# A nanobody against a fungal ABM domain protein

The starting design was a 117-residue nanobody (VHH), for which modelling found no reliable placement on the target. That target was an ABM domain-containing protein from the leotiomyceta fungi, possibly represented here by a single domain. All structures and binding effects described were computed, not measured in a laboratory.

Target sequence: MEKGDGSDDGLHQVKELLQAQCEAVHGKENYALRFSLTEQIETESPEFCLFETYTSKEATDLHLAQPHFKQLMSTLQDEKLLVKAPSVWKTKSVAGFDLDRNCMPAL

Starting nanobody: QVQLVESGGGLVQAGGSLRLSCAASGINFERYNVAWYRQDPGKQRALVARINALGGTYYDDSVKGRFTISRDNAKNTVHLQMNSLKPEDTAVYYCNAYTVRTFTRYWGQGTQVTVSS

Residues are numbered sequentially along each chain, not by an antibody scheme. Every trial altered the current lead, the best design up to that point, and was compared with it.

## Trial 1: T57->I

This substitution exchanged a hydroxyl-bearing CDR2 residue for a hydrophobic one. Without a settled pose, T57 had no identifiable partner. The variant ranked about the same and was no easier to place, so the starting design stayed.

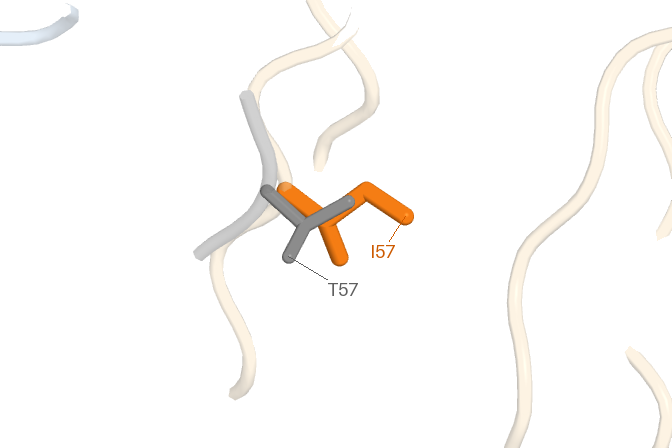
T57->I, with no target residue near enough to draw; close-ups show old side chains in gray, new ones in orange and target residues in blue. Throughout, dashed lines are the polar contacts of just the one model drawn; the text counts only contacts that most of the models share.

## Trial 2: N33->R, R50->L and N52->Y

CDR1 received a positive charge, while CDR2 gave one up and took on an aromatic ring. None of the original residues had defined contacts. The design ranked worse and was dropped. Its placement remained uncertain, leaving no structural explanation.

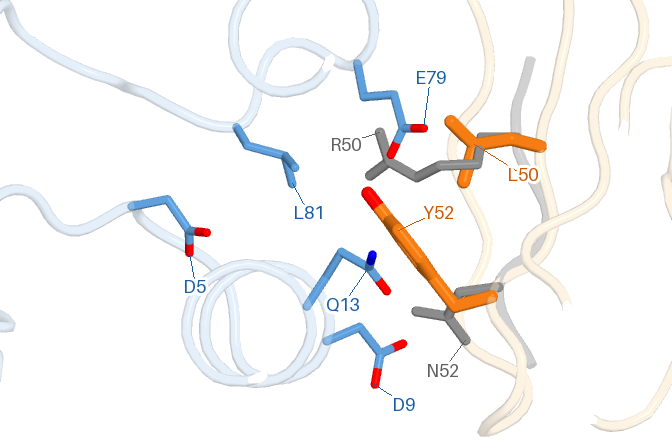
N52->Y and R50->L, with target D5, D9, Q13, E79 and L81.

## Trial 3: G56->L, Y98->S and F103->Y

G56 in CDR2 was enlarged, Y98 in CDR3 was shortened, and nearby F103 acquired a hydroxyl. Their partners were likewise unknown. The modelled interaction got weaker and the starting design was kept. With no dependable pose, the substitutions could not be judged separately.

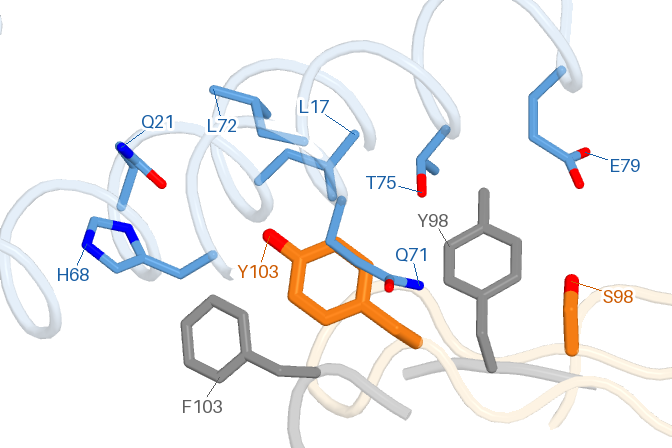
F103->Y and Y98->S, with target L17, Q21, Q71, L72 and E79.

## Trial 4: N52->G, Y58->F and Y98->R

In CDR2, N52 lost its side chain and Y58 its hydroxyl, while Y98 in CDR3 became positively charged. None had an established contact. This design ranked better and became the current lead.

A defined pose emerged. R98 formed a salt bridge with target E79, hydrogen-bonded to Q13 and lay against T75. F58 rested on target K80, and G52 only grazed D9 and Q13. Arginine plausibly suited this acidic site, although the gain belonged to the three substitutions together.

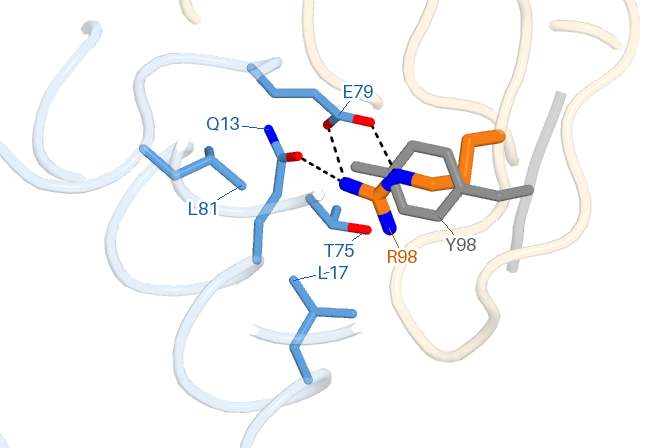
Y98->R, with target Q13, L17, T75, E79 and L81.

## Trial 5: A53->S and F103->Y

Each substitution added a hydroxyl. A53 in CDR2 had scarcely reached target D9, whereas F103 had packed against L17, Q71, L72 and T75. The variant was predicted to bind more tightly, and both changes were carried forward.

Y103 kept most of that packing and added hydrogen bonds to target Q21 and the L17 backbone. S53 remained marginal, and binder R105 lost a salt bridge to E79. Tyrosine's polar tip was the likelier source of the gain, but it was not tested alone and had not rescued trial 3.

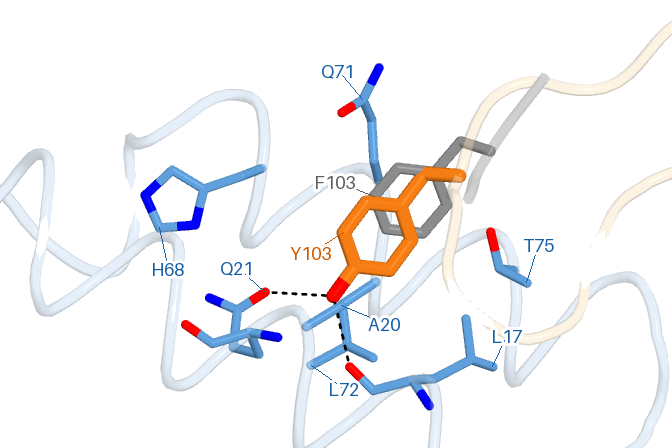
F103->Y, with target L17, A20, Q21, Q71, L72 and T75.

## Trial 6: G56->R

The backbone of G56 had hydrogen-bonded to D9 in an acidic target loop, and this substitution put a positive side chain there. The modelled interaction got weaker, so glycine stayed.

R56 lay against D9 without forming a salt bridge. Binder positions 54, 55 and 56 all lost their backbone hydrogen bonds to D9, and a restored bridge from R105 to E79 did not compensate. Glycine probably allowed a turn shape that presented those backbone groups to the aspartate.

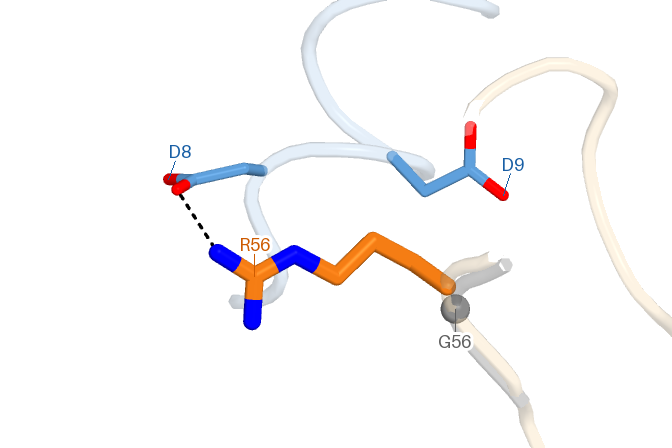
G56->R, with target D8 and D9.

## Trial 7: V100->D

V100 in CDR3 had packed against target E16, so aspartate brought one acid close to another. The design ranked better and took over as the current lead.

D100 kept the contact with E16 and added a hydrogen bond to target H12. Because this substitution was made alone, the gain was its own. Reaching the histidine, which valine could not hydrogen-bond to, apparently outweighed any repulsion.

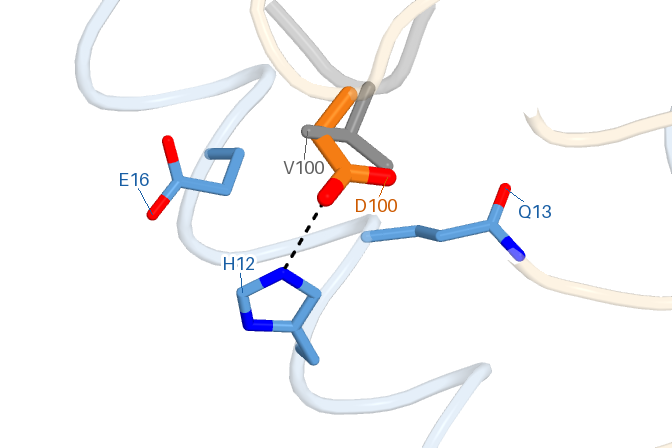
V100->D, with target H12, Q13 and E16.

## Trial 8: G52->N, T57->I and T99->N

Position 52 returned to asparagine, alongside changes in CDR2 and CDR3. G52 had lightly brushed target D9 and Q13, while neither threonine had a consistent partner. Predicted binding was weaker, and the set was discarded.

N52 packed against Q13, but I57 and N99 made no lasting contact. Binder N33 lost its packing on Q13, and the L54 and G55 backbones let go of D9. A disturbed CDR2 turn may have been the cost, though no single substitution could be blamed.

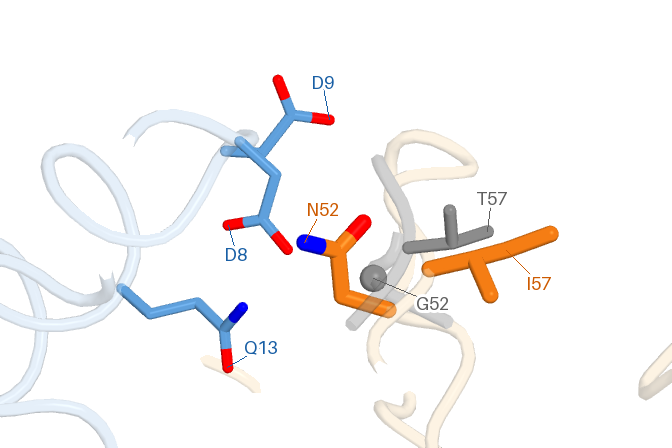
G52->N and T57->I, with target D8, D9 and Q13.

## Trial 9: R50->L and Y103->L

Leucine replaced two well-connected residues. R50 in CDR2 had formed a salt bridge with target D5, hydrogen-bonded to the E79 and K80 backbones and touched L81. Y103 had packed against L17, A20, Q71 and L72 while hydrogen-bonding to L17 and Q21.

The variant ranked far worse and was rejected. It could no longer be placed reliably, probably because leucine could reproduce neither residue's polar bonds.

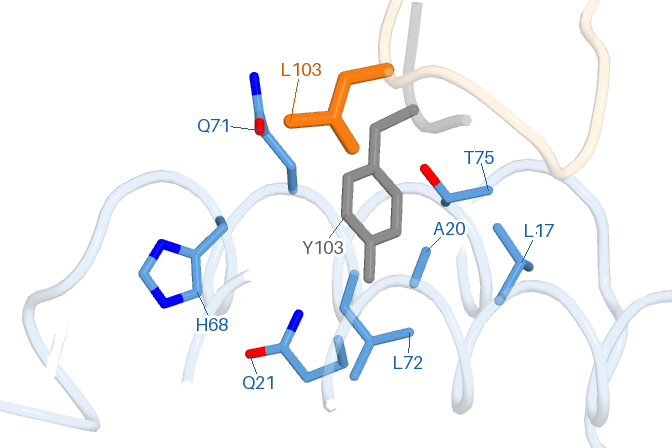
Y103->L, laid onto the earlier design's pose, with target L17, A20, Q21, Q71 and L72.

## Trial 10: E30->D

This substitution shortened an acidic CDR1 residue that had no persistent target contact. The modelled interaction was essentially unchanged, and E30 was retained. D30 found no partner either, as might be expected for a conservative change outside the interface.

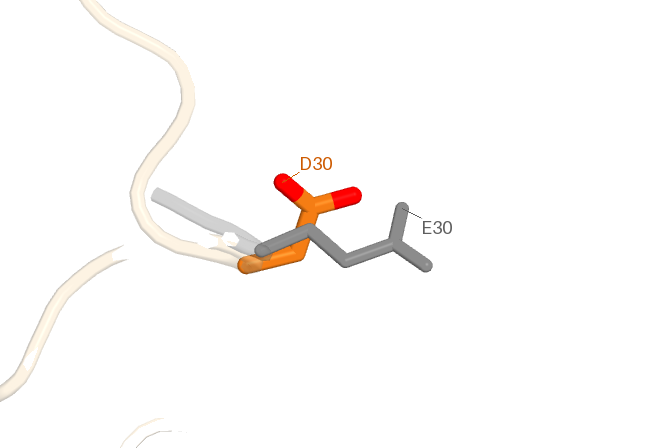
E30->D, with no target residue near enough to draw.

## Trial 11: V34->M and G52->N

V34 in CDR1 had made no regular contact with the target, and G52 had only skimmed D9 and Q13. With methionine and asparagine in their places, the modelled interaction got stronger, making this the current lead.

N52 hydrogen-bonded to target D8, which also formed a salt bridge with binder R50. The T57 backbone paired with that of target G6, and framework Y37 packed against D78. In exchange, binder N33 released Q13 and L54 lost its backbone bond to D9.

M34 stayed out of the interface and may have acted through the nanobody's own packing. The contrast with trial 8 suggested that the value of N52 depended on the substitutions accompanying it.

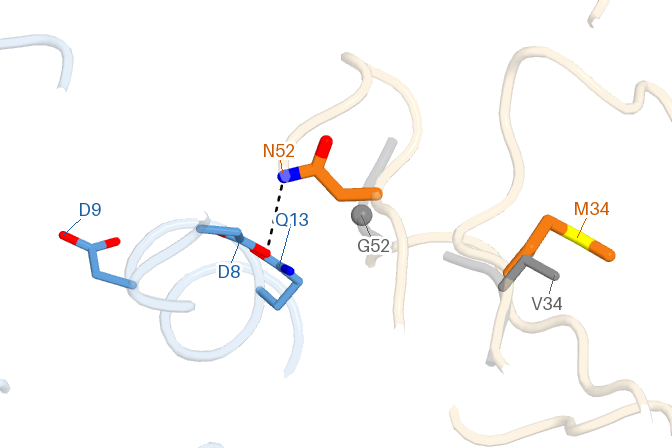
G52->N and V34->M, with target D8, D9 and Q13.

## Trial 12: T57->F and D100->W

Aromatic rings replaced T57, whose backbone had paired with target G6 and D8, and D100, which had bonded to H12 and touched E16. The design was predicted to bind much more weakly and was set aside.

F57 preserved the backbone pairing and added packing on G6 and S7. W100 still touched E16 but lacked the H12 bond, and binder Y37 left D78. Extra nonpolar surface seemed a poor exchange for the polar contact, though either ring could have contributed.

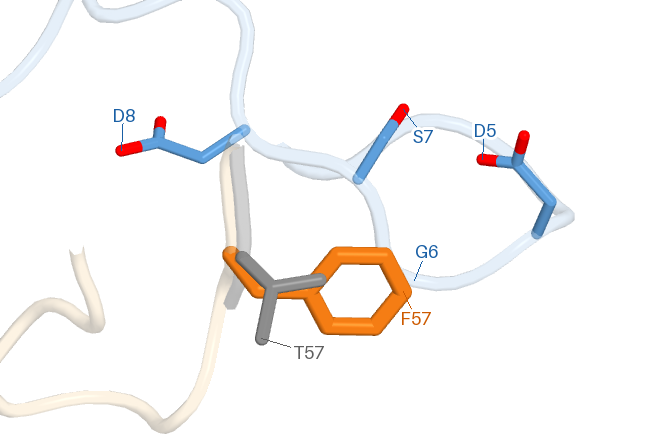
T57->F, with target D5, G6, S7 and D8.

## Trial 13: D100->A and Y103->N

Two CDR3 side chains were made smaller. D100 had engaged target H12 and E16, and Y103 had spanned L17, A20, Q21, Q71 and L72. The ranking fell sharply, so the current lead stood.

A100 hardly reached E16. N103 hydrogen-bonded to Q71 and T75 and still touched L17, but lost A20, Q21 and L72. Binder R50 and N52 switched from D8 to D9. The new bonds apparently could not replace the ring's reach and the link to H12.

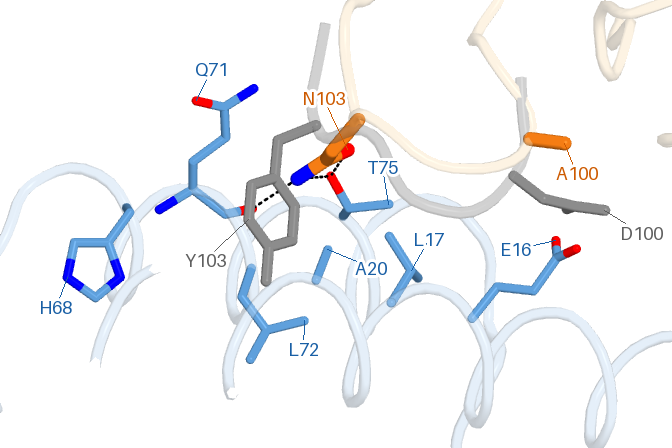
Y103->N and D100->A, with target E16, L17, A20, Q71, L72 and T75.

## Trial 14: T57->Y and R105->Y

Tyrosine replaced both T57, with its backbone bonds to target G6 and D8, and R105 in CDR3, which had formed a salt bridge with D78. The modelled interaction got much weaker, and neither change was kept.

Y57 maintained the pairing, packed against G6 and S7 and bonded to the D5 backbone. Y105 made only glancing contact with T75. The lost salt bridge was a plausible cause, but an aromatic residue at 57 had also featured in the decline of trial 12.

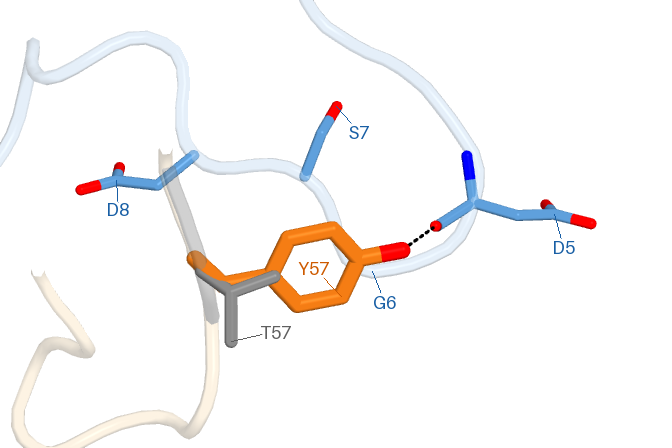
T57->Y, with target D5, G6, S7 and D8.

## Trial 15: R98->K, D100->K and Y103->K

Three CDR3 positions became lysine. R98 had bridged to target E79 and packed against L17 and T75, D100 had bonded to H12, and Y103 had occupied the site between L17 and L72.

This design ranked far worse and was abandoned. No dependable pose remained, suggesting that added positive charge could not replace specific contacts, even on an acidic surface.

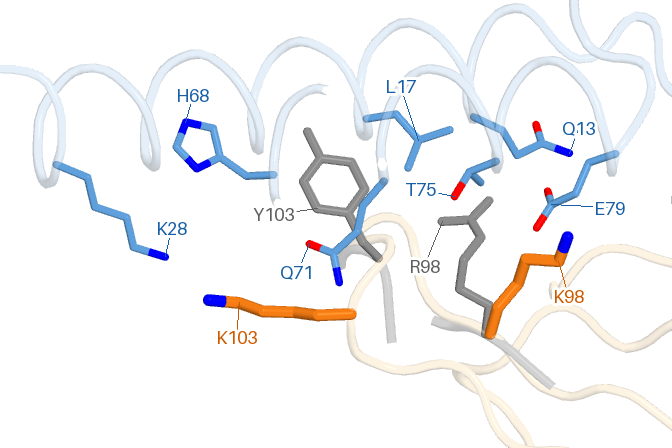
Y103->K and R98->K, laid onto the earlier design's pose, with target L17, Q71, T75 and E79.

## Trial 16: R98->G and T102->K

R98, the partner of target E79, L17 and T75, lost its side chain. Lysine replaced T102, which had just brushed L17 and A20. Predicted binding weakened greatly, leaving the current lead in place.

The pose became uncertain. Removing the arginine's salt bridge and packing was the likely reason, although lysine may also have fitted poorly beside the nonpolar L17 and A20.

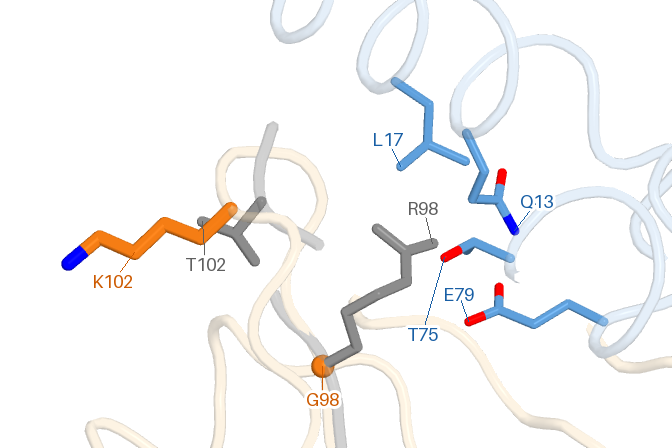
R98->G and T102->K, laid onto the earlier design's pose, with target Q13, L17, T75 and E79.

## Trial 17: D100->F and Y103->D

An aromatic ring replaced the aspartate bonded to target H12, and an aspartate replaced the ring lying against L17, A20, Q71 and L72. The variant ranked much worse and was not kept.

It had no trustworthy placement. Phenylalanine could not supply the hydrogen bond to H12, and a short acid was probably ill suited to the leucine-lined site.

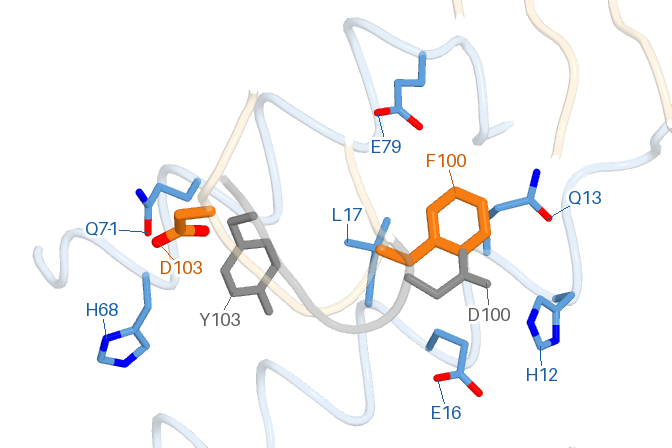
D100->F and Y103->D, laid onto the earlier design's pose, with target H12, E16, L17 and Q71.

## Trial 18: N52->D and T57->M

N52 had hydrogen-bonded to target D8, and T57 had paired with the G6 and D8 backbones. With aspartate and methionine there, the design was predicted to bind far more weakly and was discarded.

Both new residues barely reached the target, and those bonds disappeared. Binder Y37 lost D78 and R101 lost Q19, despite new contacts elsewhere with H12 and Q13. Repulsion between D52 and the acidic loop was a reasonable inference, though M57 may have shared the blame.

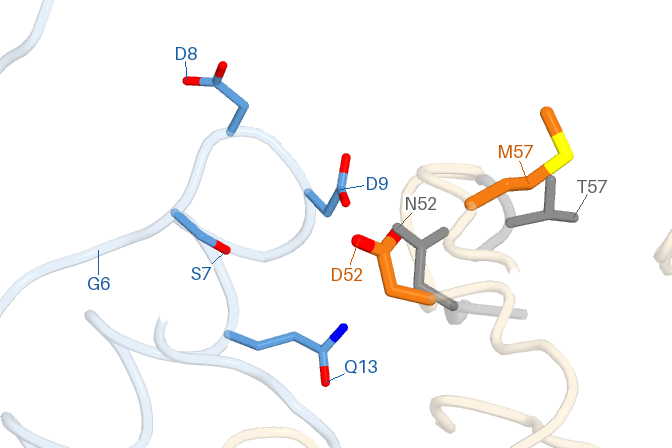
T57->M and N52->D, with target G6, S7, D8, D9 and Q13.

## The final design

The best design came from trial 11 and ranked far better than the start, with moderate confidence in its predicted interface. It carried V34->M, A53->S, Y58->F, Y98->R, V100->D and F103->Y, while position 52 had returned to its original asparagine.

Final nanobody: QVQLVESGGGLVQAGGSLRLSCAASGINFERYNMAWYRQDPGKQRALVARINSLGGTFYDDSVKGRFTISRDNAKNTVHLQMNSLKPEDTAVYYCNARTDRTYTRYWGQGTQVTVSS

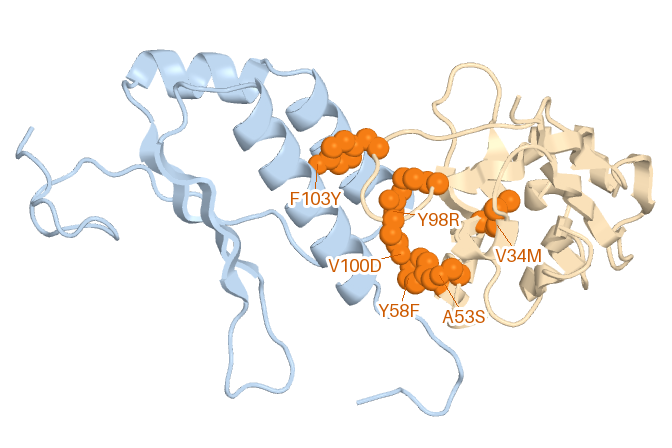
The whole final complex, with the target in pale blue, the binder in pale orange and side chains that differ from the start as orange spheres.

## What this target wants from a binder

The predictions favored a CDR3 matched to the target's helices. Position 103 suited tyrosine, its ring against L17, A20, Q71 and L72 and its hydroxyl able to bond near Q21. Position 100 suited a short acid reaching H12. Arginines met the surrounding acids: R98 paired with target E79, R101 with E16 and E23, and R105 with D78.

For the target's loops, the models favored binder R50 and a neutral N52 at D8, glycine at 56, and the T57 backbone paired with G6 and D8. Binder L47, F58 and D60 gathered around target K80, and Y37 rested on D78. Like R101, most of these last residues were never varied, so their value was inferred from contacts.

The predictions disfavored arginine at 56 and designs that removed the key arginines, replaced D100 or Y103, enlarged position 57 to an aromatic ring or put an acid at 52. Except at 56, that evidence came from combined substitutions. Overall, they favored well-placed polar partners over added bulk or indiscriminate positive charge.